The target is an AsnC/Lrp ligand binding domain-containing transcription regulator from Nitrososphaerota.

Target sequence: MTITVILHIYVESNKLENVCKLLNSMHEVSDVFEVTGDYDVIAVMEAESVSKFREILKTDLLKIEGIKAITSSIVLHTHKRNGEVLEV

Starting antibody Fv, numbered sequentially along each chain: VH: EVQLQQSGTVLARPGASVKMSCEASGYESTLASFHWVKQRPGQGLEWIGAIRPSSGSTSYIQKFKGKAKLTAVTSTTSVYMELSSLTNEDSAVYYCTLLLLETMYTYWGQGTLVTVSA VL: EIVLTQSPVTLSVTPGDSVSLSCRASRDISDYLHWFQQTSHESPRLLIKYASESVSGIPSRFSGSGSGTDFTLSINSVETEDFGMYFCQQTYSRPWTFGGGTKLEIK

Backbone model:
Amino acid sequence: MTITVILHIYVESNKLENVCKLLNSMHEVSDVFEVTGDYDVIAVMEAESVSKFREILKTDLLKIEGIKAITSSIVLHTHKRNGEVLEV
Amino acid sequence: EVQLQQSGTVLARPGASVKMSCEASGYESTLASFHWVKQRPGQGLEWIGAIRPSSGSTSYIQKFKGKAKLTAVTSTTSVYMELSSLTNEDSAVYYCTLLLLETMYTYWGQGTLVTVSA
Amino acid sequence: EIVLTQSPVTLSVTPGDSVSLSCRASRDISDYLHWFQQTSHESPRLLIKYASESVSGIPSRFSGSGSGTDFTLSINSVETEDFGMYFCQQTYSRPWTFGGGTKLEIK
């Protein structure tokens, strides 16, 4: 069983395209959105567990050039995905 | 000079399992993933899945979930793919590829030939 | 899943000719299209990344263009070492997929 993590990413102003391309190339990442508001990018990823996510964050994500900060939200429950209601 | 060395040819019976290896050297990046690709004779290339050795994170296409298992040993930059419940459809050359995230360069191993015969 | 259609299936040319190979995606994939060469039953090698970006160690006669759904690999003045198979790959959406290939052969 996997967990879903929502990444809220703040990016250096001249690095946005590079960061998005790197995230798009990560097999763990299922969605990458360029957004307005407090953050520049929202990404959705899957991990085998919270501890595995912590390893991906430490060893991979935080090493991406151009990322200024990442705030993560661990998804507790997915009610609907891709237009389909998922059972609890 | 990036180099990927894959394990040798495998002859197997239907129903058996095979584990093949890929060892990479000659790069300095810590943001790397290994991808496995199948090529049957006279056919195109089919992506199987990927592993990130730094975290052990894996992904597979649906067709290969339960068929292929990817593992890694980070200390030697070695990755493995195990194929289970072999059938004639699994006879192919299996390529290990290395994707360096910082440059998006992709490097290919020499391939491992798997032959499944009764 | 995104289908990549390569054309022509086979292209017969004389060394020195300039050629173009086509890759068409079933939906918009931006510039997430990469080109690989496979010669003499060897493993593929990367020629062009992100539709048009050059790759270190690849002769300048190879170039790529396009975005969205229509992509082209151009070879200016084909050399005898260039004969073989050419594949495009998309990395826009999982599963990542390859085209069926174009065989470049001597006329």
């Amino acid at each position: 069983m996997t967990i879903t993590v929502i990444l809220h990413i703040y990016v250096e102003s001249n690095k946005l395209e590079n960061v998005c391309k790197l995230l798009n190339s990560m097999h763990e990442v299922s969605d990458v959105f360029e957004v307005t508001g407090d953050y520049d990018v929202i990404a959705v990823m899957e991990a085998e567990s919270v501890s595995k996510f912590r390893e991906i964050l430490k060893t991979d994500l935080l090493k991406i050039e151009g990322i200024k900060a990442i705030t993560s939200s661990i998804v507790l429950h997915t009610h609907k995905r891709n237009g389909e209601v998922l059972e609890v | 000079e990036v180099q990927l060395q894959q394990s040798g040819t495998v002859l197997a019976r239907p129903g058996a399992s095979v584990k093949m290896s890929c060892e990479a050297s000659g790069y300095e990046s810590t943001l790397a993933s290994f991808h496995w690709v199948k090529q049957r004779p006279g056919q195109g290339l089919e992506w199987i899945g990927a592993i990130r050795p730094s975290s052990g994170s894996t992904s597979y296409i649906q067709k290969f979930k339960g068929k292929a298992k990817l593992t890694a040993v980070t200390s030697t930059t070695s990755v493995y793919m195990e194929l289970s419940s072999l059938t004639n459809e699994d006879s192919a050359v299996y390529y290990c590829t290395l994707l360096l995230l910082e440059t998006m360069y992709t490097y290919w191993g020499q391939g491992t030939l798997v032959t499944v015969s009764a | 899943e995104i289908v990549l259609t390569q054309s022509p299936v086979t292209l017969s040319v004389t060394p020195g000719d300039s050629v173009s190979l086509s890759c068409r995606a079933s939906r918009d994939i931006s510039d997430y299209l990469h080109w690989f060469q496979q010669t003499s039953h060897e493993s593929p090698r990367l020629l062009i990344k992100y539709a048009s970006e050059s790759v270190s160690g690849i002769p300048s006669r190879f170039s790529g263009s396009g975005s969205g759904t229509d992509f082209t690999l151009s070879i200016n003045s084909v050399e005898t070492e260039d004969f073989g198979m050419y594949f495009c790959q998309q990395t826009y959406s999982r599963p990542w997929t390859f085209g069926g290939g174009t065989k470049l052969e001597i006329k």

Every structure and outcome here is a computed prediction, with nothing measured in a lab.

## Round 1

What do heavy-chain S55->N/S59->D and light-chain Y50->L do to the starting design, our first parent?

Result: Predicted affinity falls, so the parent stays. Heavy-chain N55 adds a hydrogen bond to target D60, but light-chain L50 loses tyrosine's contact with target K21 and its hydrogen bond to S25. Those losses may outweigh the gain.

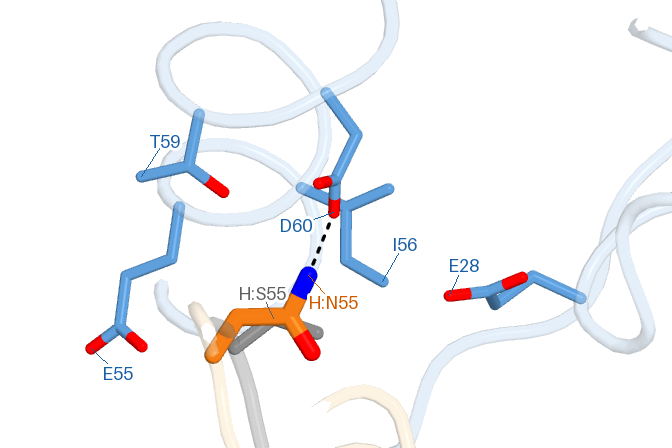
Heavy-chain S55->N, old side chain gray and new orange, with target E55, I56 and D60 in blue. Only one of the repeated predictions is pictured each time, with dashes for its possible hydrogen bonds; only those that persist from model to model count as bonds in the text.

## Round 2

What about heavy-chain S54->T/M104->F?

Result: Predicted affinity rises, and this becomes the parent. The edited sites do not explain why: T54 gives up a hydrogen bond to target D60, and F104 only grazes target S25. A new contact between heavy-chain E102 and target L22 may contribute.

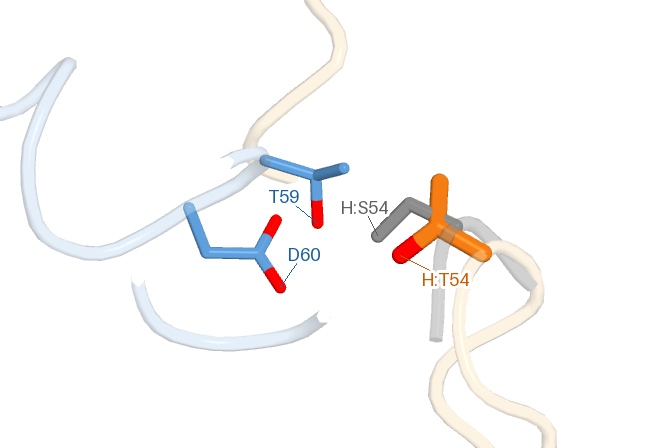
Heavy-chain S54->T beside target T59 and D60.

## Round 3

Suppose we try heavy-chain A32->Y/F104->M?

Result: Predicted affinity is far lower, and both edits are dropped. No reliable complex emerges. Since methionine was tolerated in the starting design, suspicion rests on the bulky tyrosine, which may distort its loop, although A32 had no steady target contact.

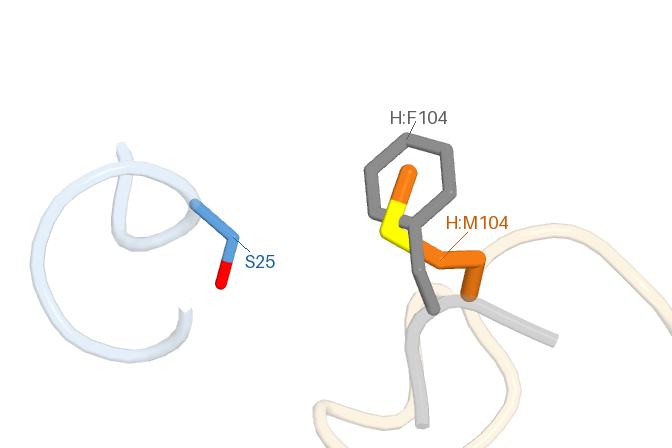
Heavy-chain F104->M with target S25.

## Round 4

How does the parent respond to heavy-chain L99->G with light-chain D31->S/Y32->D/Y50->T?

Result: Predicted affinity falls steeply, leaving the parent in place, and the antibody cannot be positioned confidently. All three original light-chain residues meet target K21, the aspartate through a salt bridge, and Y32 also hydrogen-bonds to target N24. Dismantling this cradle around the lysine is one plausible cause.

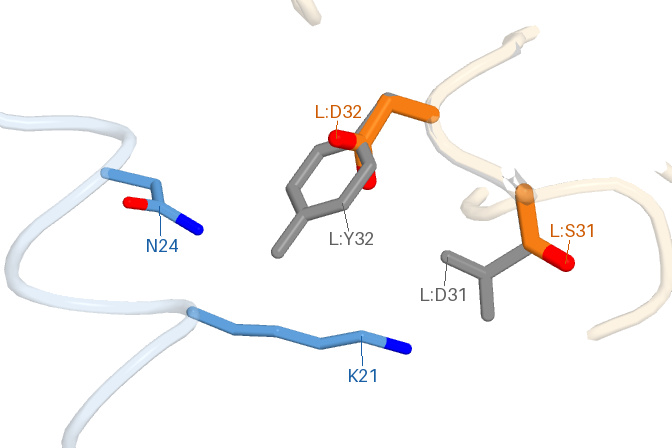
Light-chain Y32->D/D31->S, overlaid on the parent's pose, near target K21 and N24.

## Round 5

Where does heavy-chain L31->M/T54->V/G56->P/T58->R take us?

Result: Predicted affinity is lower, and we keep the parent. M31 trades target K63 for L22 and I64, while V54 settles against target T59. These contacts offer no clear explanation, though replacing flexible glycine with proline could strain the loop.

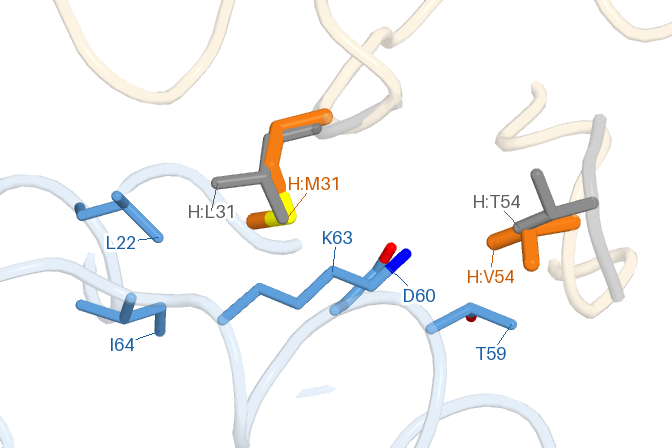
Heavy-chain L31->M/T54->V among target L22, T59, D60, K63 and I64.

## Round 6

What follows from heavy-chain S33->E/L100->N and light-chain I29->V/W96->R?

Result: Predicted affinity is higher, and all four edits carry forward. Heavy-chain E33 hydrogen-bonds to the backbone of target H27, a residue serine hardly reached, despite the like charge of target E28 nearby. Light-chain R96 replaces tryptophan's packing against target S25 with a hydrogen bond to its backbone.

Long polar side chains seem to suit this exposed backbone. The other two sites make no steady contact, but no single edit can take the credit.

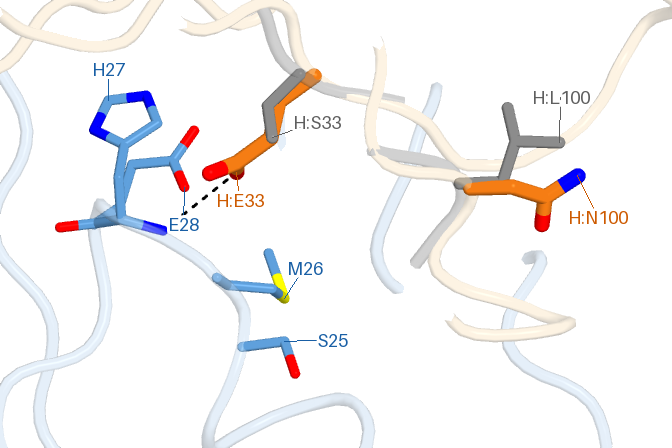
Heavy-chain S33->E/L100->N with target S25 through E28.

## Round 7

And heavy-chain F104->Y/T106->V with light-chain V55->I?

Result: Predicted affinity rises, giving a new parent. Heavy-chain Y104 keeps the ring's contacts with target K21 and L22, adds S25, and hydrogen-bonds to the L22 backbone. Its hydroxyl is the likeliest contributor, as neither companion edit makes steady contact.

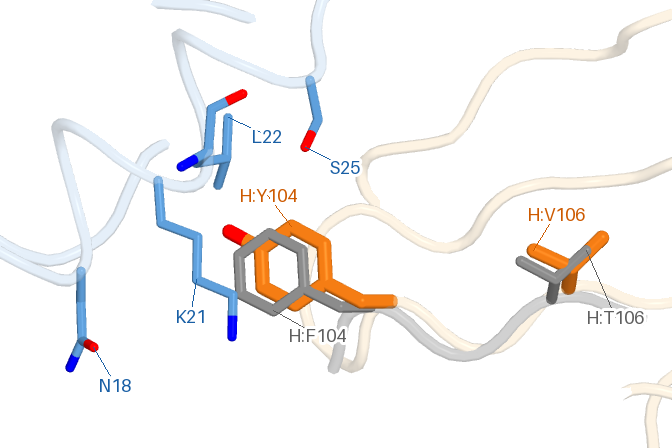
Heavy-chain F104->Y/T106->V with target N18, K21, L22 and S25.

## Round 8

What would you expect of heavy-chain T54->A/S55->D?

Result: Predicted affinity falls sharply, and the parent stands. T54 by now hydrogen-bonds to target T59 and D60, which alanine's side chain cannot do. D55 also brings a negative charge near target D60, so lost bonds and repulsion probably combine.

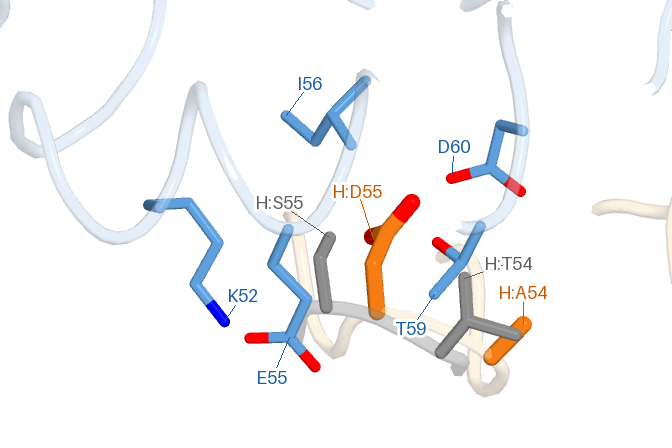
Heavy-chain S55->D/T54->A near target K52, E55, T59 and D60.

## Round 9

How about heavy-chain E33->S/V106->I and light-chain R96->Y?

Result: Predicted affinity is lower, so none is kept. Heavy-chain S33 and light-chain Y96 merely brush the target, losing the bonds to its H27 and S25 backbone, respectively. This supports our reading of round 6 without separating the two positions.

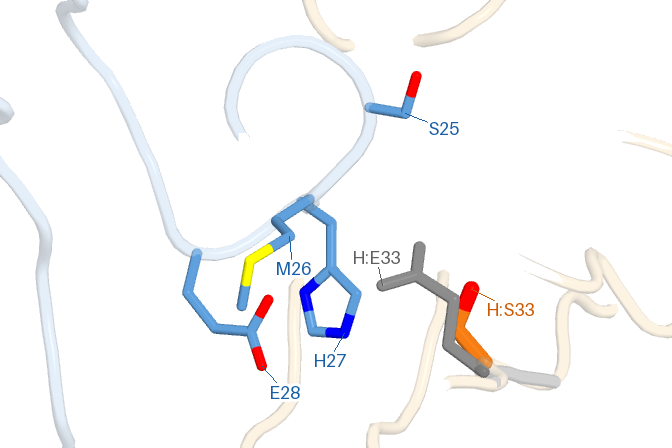
Heavy-chain E33->S beside target S25 through E28.

## Round 10

Which way does heavy-chain L31->F/E33->R/S57->W move things?

Result: Predicted affinity falls a long way, and the parent remains. Previously L31 lay against target D60 and K63, while E33 and S57 bonded to target H27. The variant has no trustworthy pose, so crowding and charge reversal are only possible explanations.

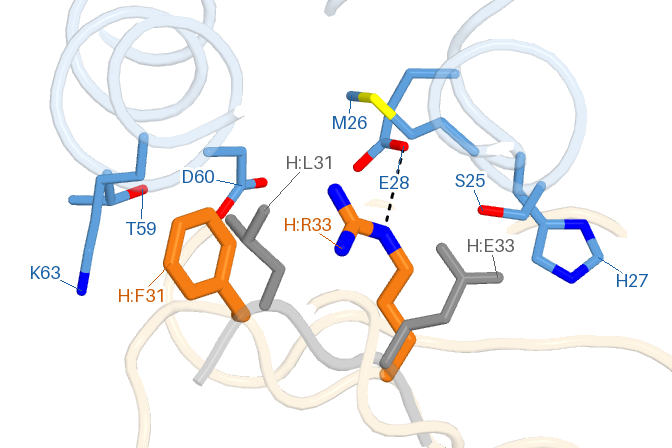
Heavy-chain E33->R/L31->F with target H27, E28, D60 and K63.

## Round 11

What happens with heavy-chain R52->T/S57->H and light-chain Y32->S?

Result: Predicted affinity is much lower, and the edits are discarded. The complex is too uncertain to read. In the parent, heavy-chain R52 forms a salt bridge with target E28 and light-chain Y32 bonds to target N24; shorter replacements probably reach neither.

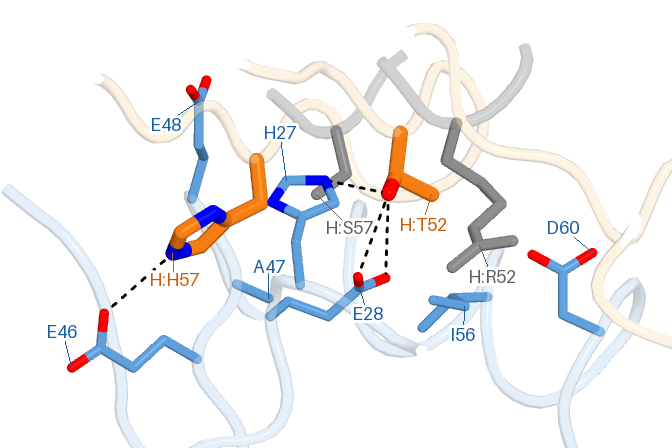
Heavy-chain S57->H/R52->T near target H27, E28 and D60.

## Round 12

What do you make of heavy-chain E28->T/E33->S/Y104->F with light-chain S54->L?

Result: Predicted affinity falls, and the parent holds. Heavy-chain F104 still rests on target K21 and L22 but loses the bond to the L22 backbone, while heavy-chain S33 loses that to target H27. The other sites lack steady contacts, again suggesting that these bonds matter.

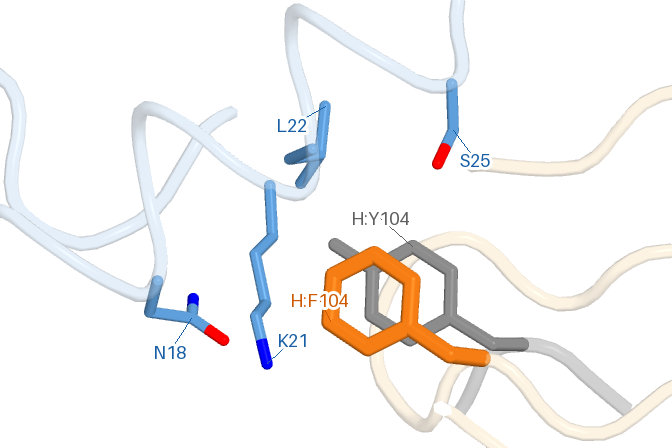
Heavy-chain Y104->F against target K21, L22 and S25.

## Round 13

How does heavy-chain L31->I/S57->R/S59->T fare?

Result: Predicted affinity is far lower than for the parent, which stays. No dependable pose is found. Both serines hydrogen-bonded to target H27, S57 through its backbone, and larger residues may prevent that close approach.

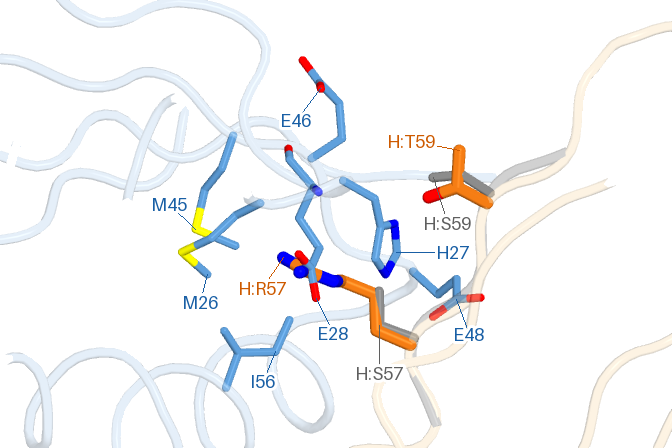
Heavy-chain S57->R/S59->T, overlaid on the parent's pose, near target H27, E28 and E46.

## Round 14

What if heavy-chain S57->N accompanies light-chain Y32->G?

Result: Predicted affinity falls heavily, and neither edit survives. Heavy-chain N57 retains the bond to target H27 and adds others to the backbone of target E46 and E48. However, light-chain G32 loses target N24, and heavy-chain packing on target L22, H27 and K63 diminishes. Extra hydrogen bonds apparently cannot offset losses spread across the interface.

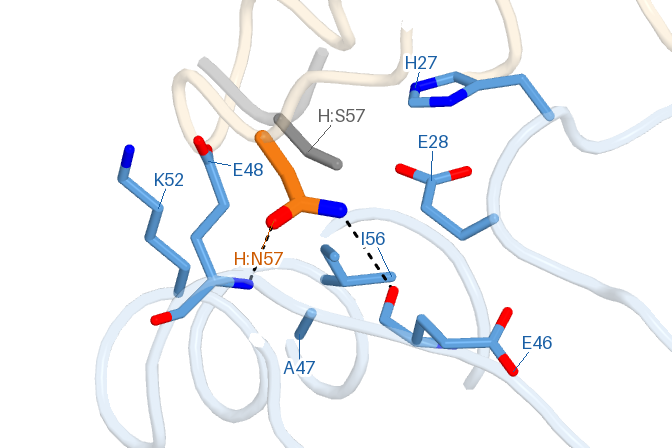
Heavy-chain S57->N with target H27, E28, E46 and E48.

## Round 15

What comes of heavy-chain L31->I/I51->A/S57->R plus light-chain Y32->S?

Result: Predicted affinity is much lower, with no credible placement, so the parent is unchanged. The edits may disturb contacts with target N24, H27 and D60 at once. Heavy-chain I51 scarcely met the target, but could support its own loop.

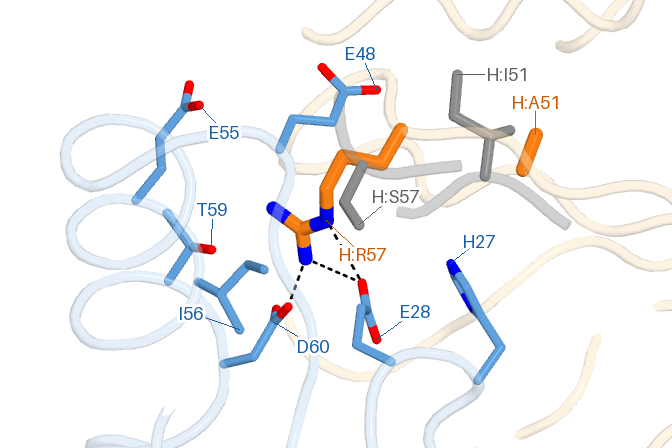
Heavy-chain S57->R/I51->A near target H27, E28 and E48.

## Round 16

What is the effect of heavy-chain E33->I/S57->T/Y104->E?

Result: Predicted affinity falls steeply, and we retain the parent. Without a reliable structure, we can only infer why: isoleucine cannot reproduce glutamate's bond to target H27, and E104 lacks the ring that covered target K21, L22 and S25.

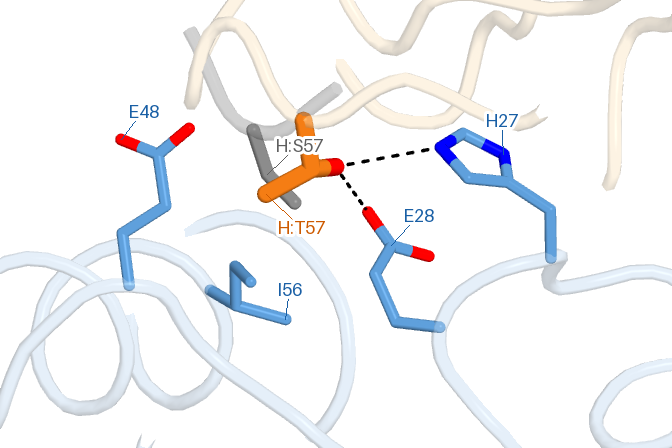
Heavy-chain S57->T beside target H27, E28, E48 and I56.

## What the target wants

The best design comes from round 7, with far higher predicted affinity than the start and a moderately confident modelled interface. It carries heavy-chain S33->E/S54->T/L100->N/M104->Y/T106->V and light-chain I29->V/V55->I/W96->R.

Final sequence: VH: EVQLQQSGTVLARPGASVKMSCEASGYESTLAEFHWVKQRPGQGLEWIGAIRPTSGSTSYIQKFKGKAKLTAVTSTTSVYMELSSLTNEDSAVYYCTLLNLETYYVYWGQGTLVTVSA VL: EIVLTQSPVTLSVTPGDSVSLSCRASRDVSDYLHWFQQTSHESPRLLIKYASESISGIPSRFSGSGSGTDFTLSINSVETEDFGMYFCQQTYSRPRTFGGGTKLEIK

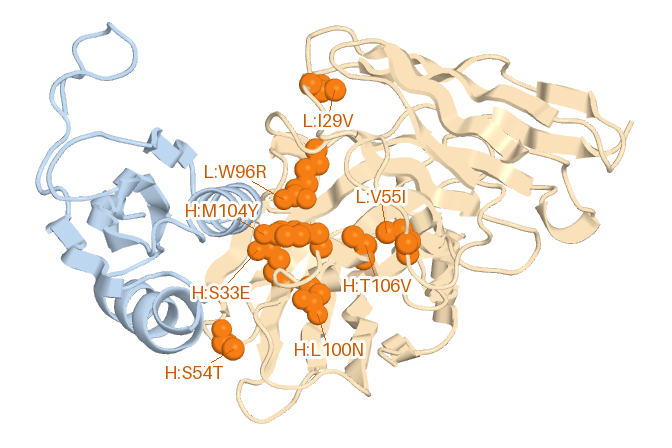
The final complex, target pale blue and binder pale orange, with side chains changed from the start as orange spheres.

The predictions favor side chains that hydrogen-bond to the target's backbone: heavy-chain Y104 at L22, light-chain R96 at S25 and heavy-chain E33 at H27. They also favor heavy-chain T54's hydroxyl beside target T59 and D60. Around these, the best design retains heavy-chain R52 opposite target E28, heavy-chain L31 and L101 for packing, and light-chain Y32, Y50 and E53 around target K21 and N24.

They argue against an acid at heavy-chain 55, bulk at heavy-chain 32, shrinking light-chain Y32 and enlarging heavy-chain S57. Because every round combines edits, each preference remains an inference.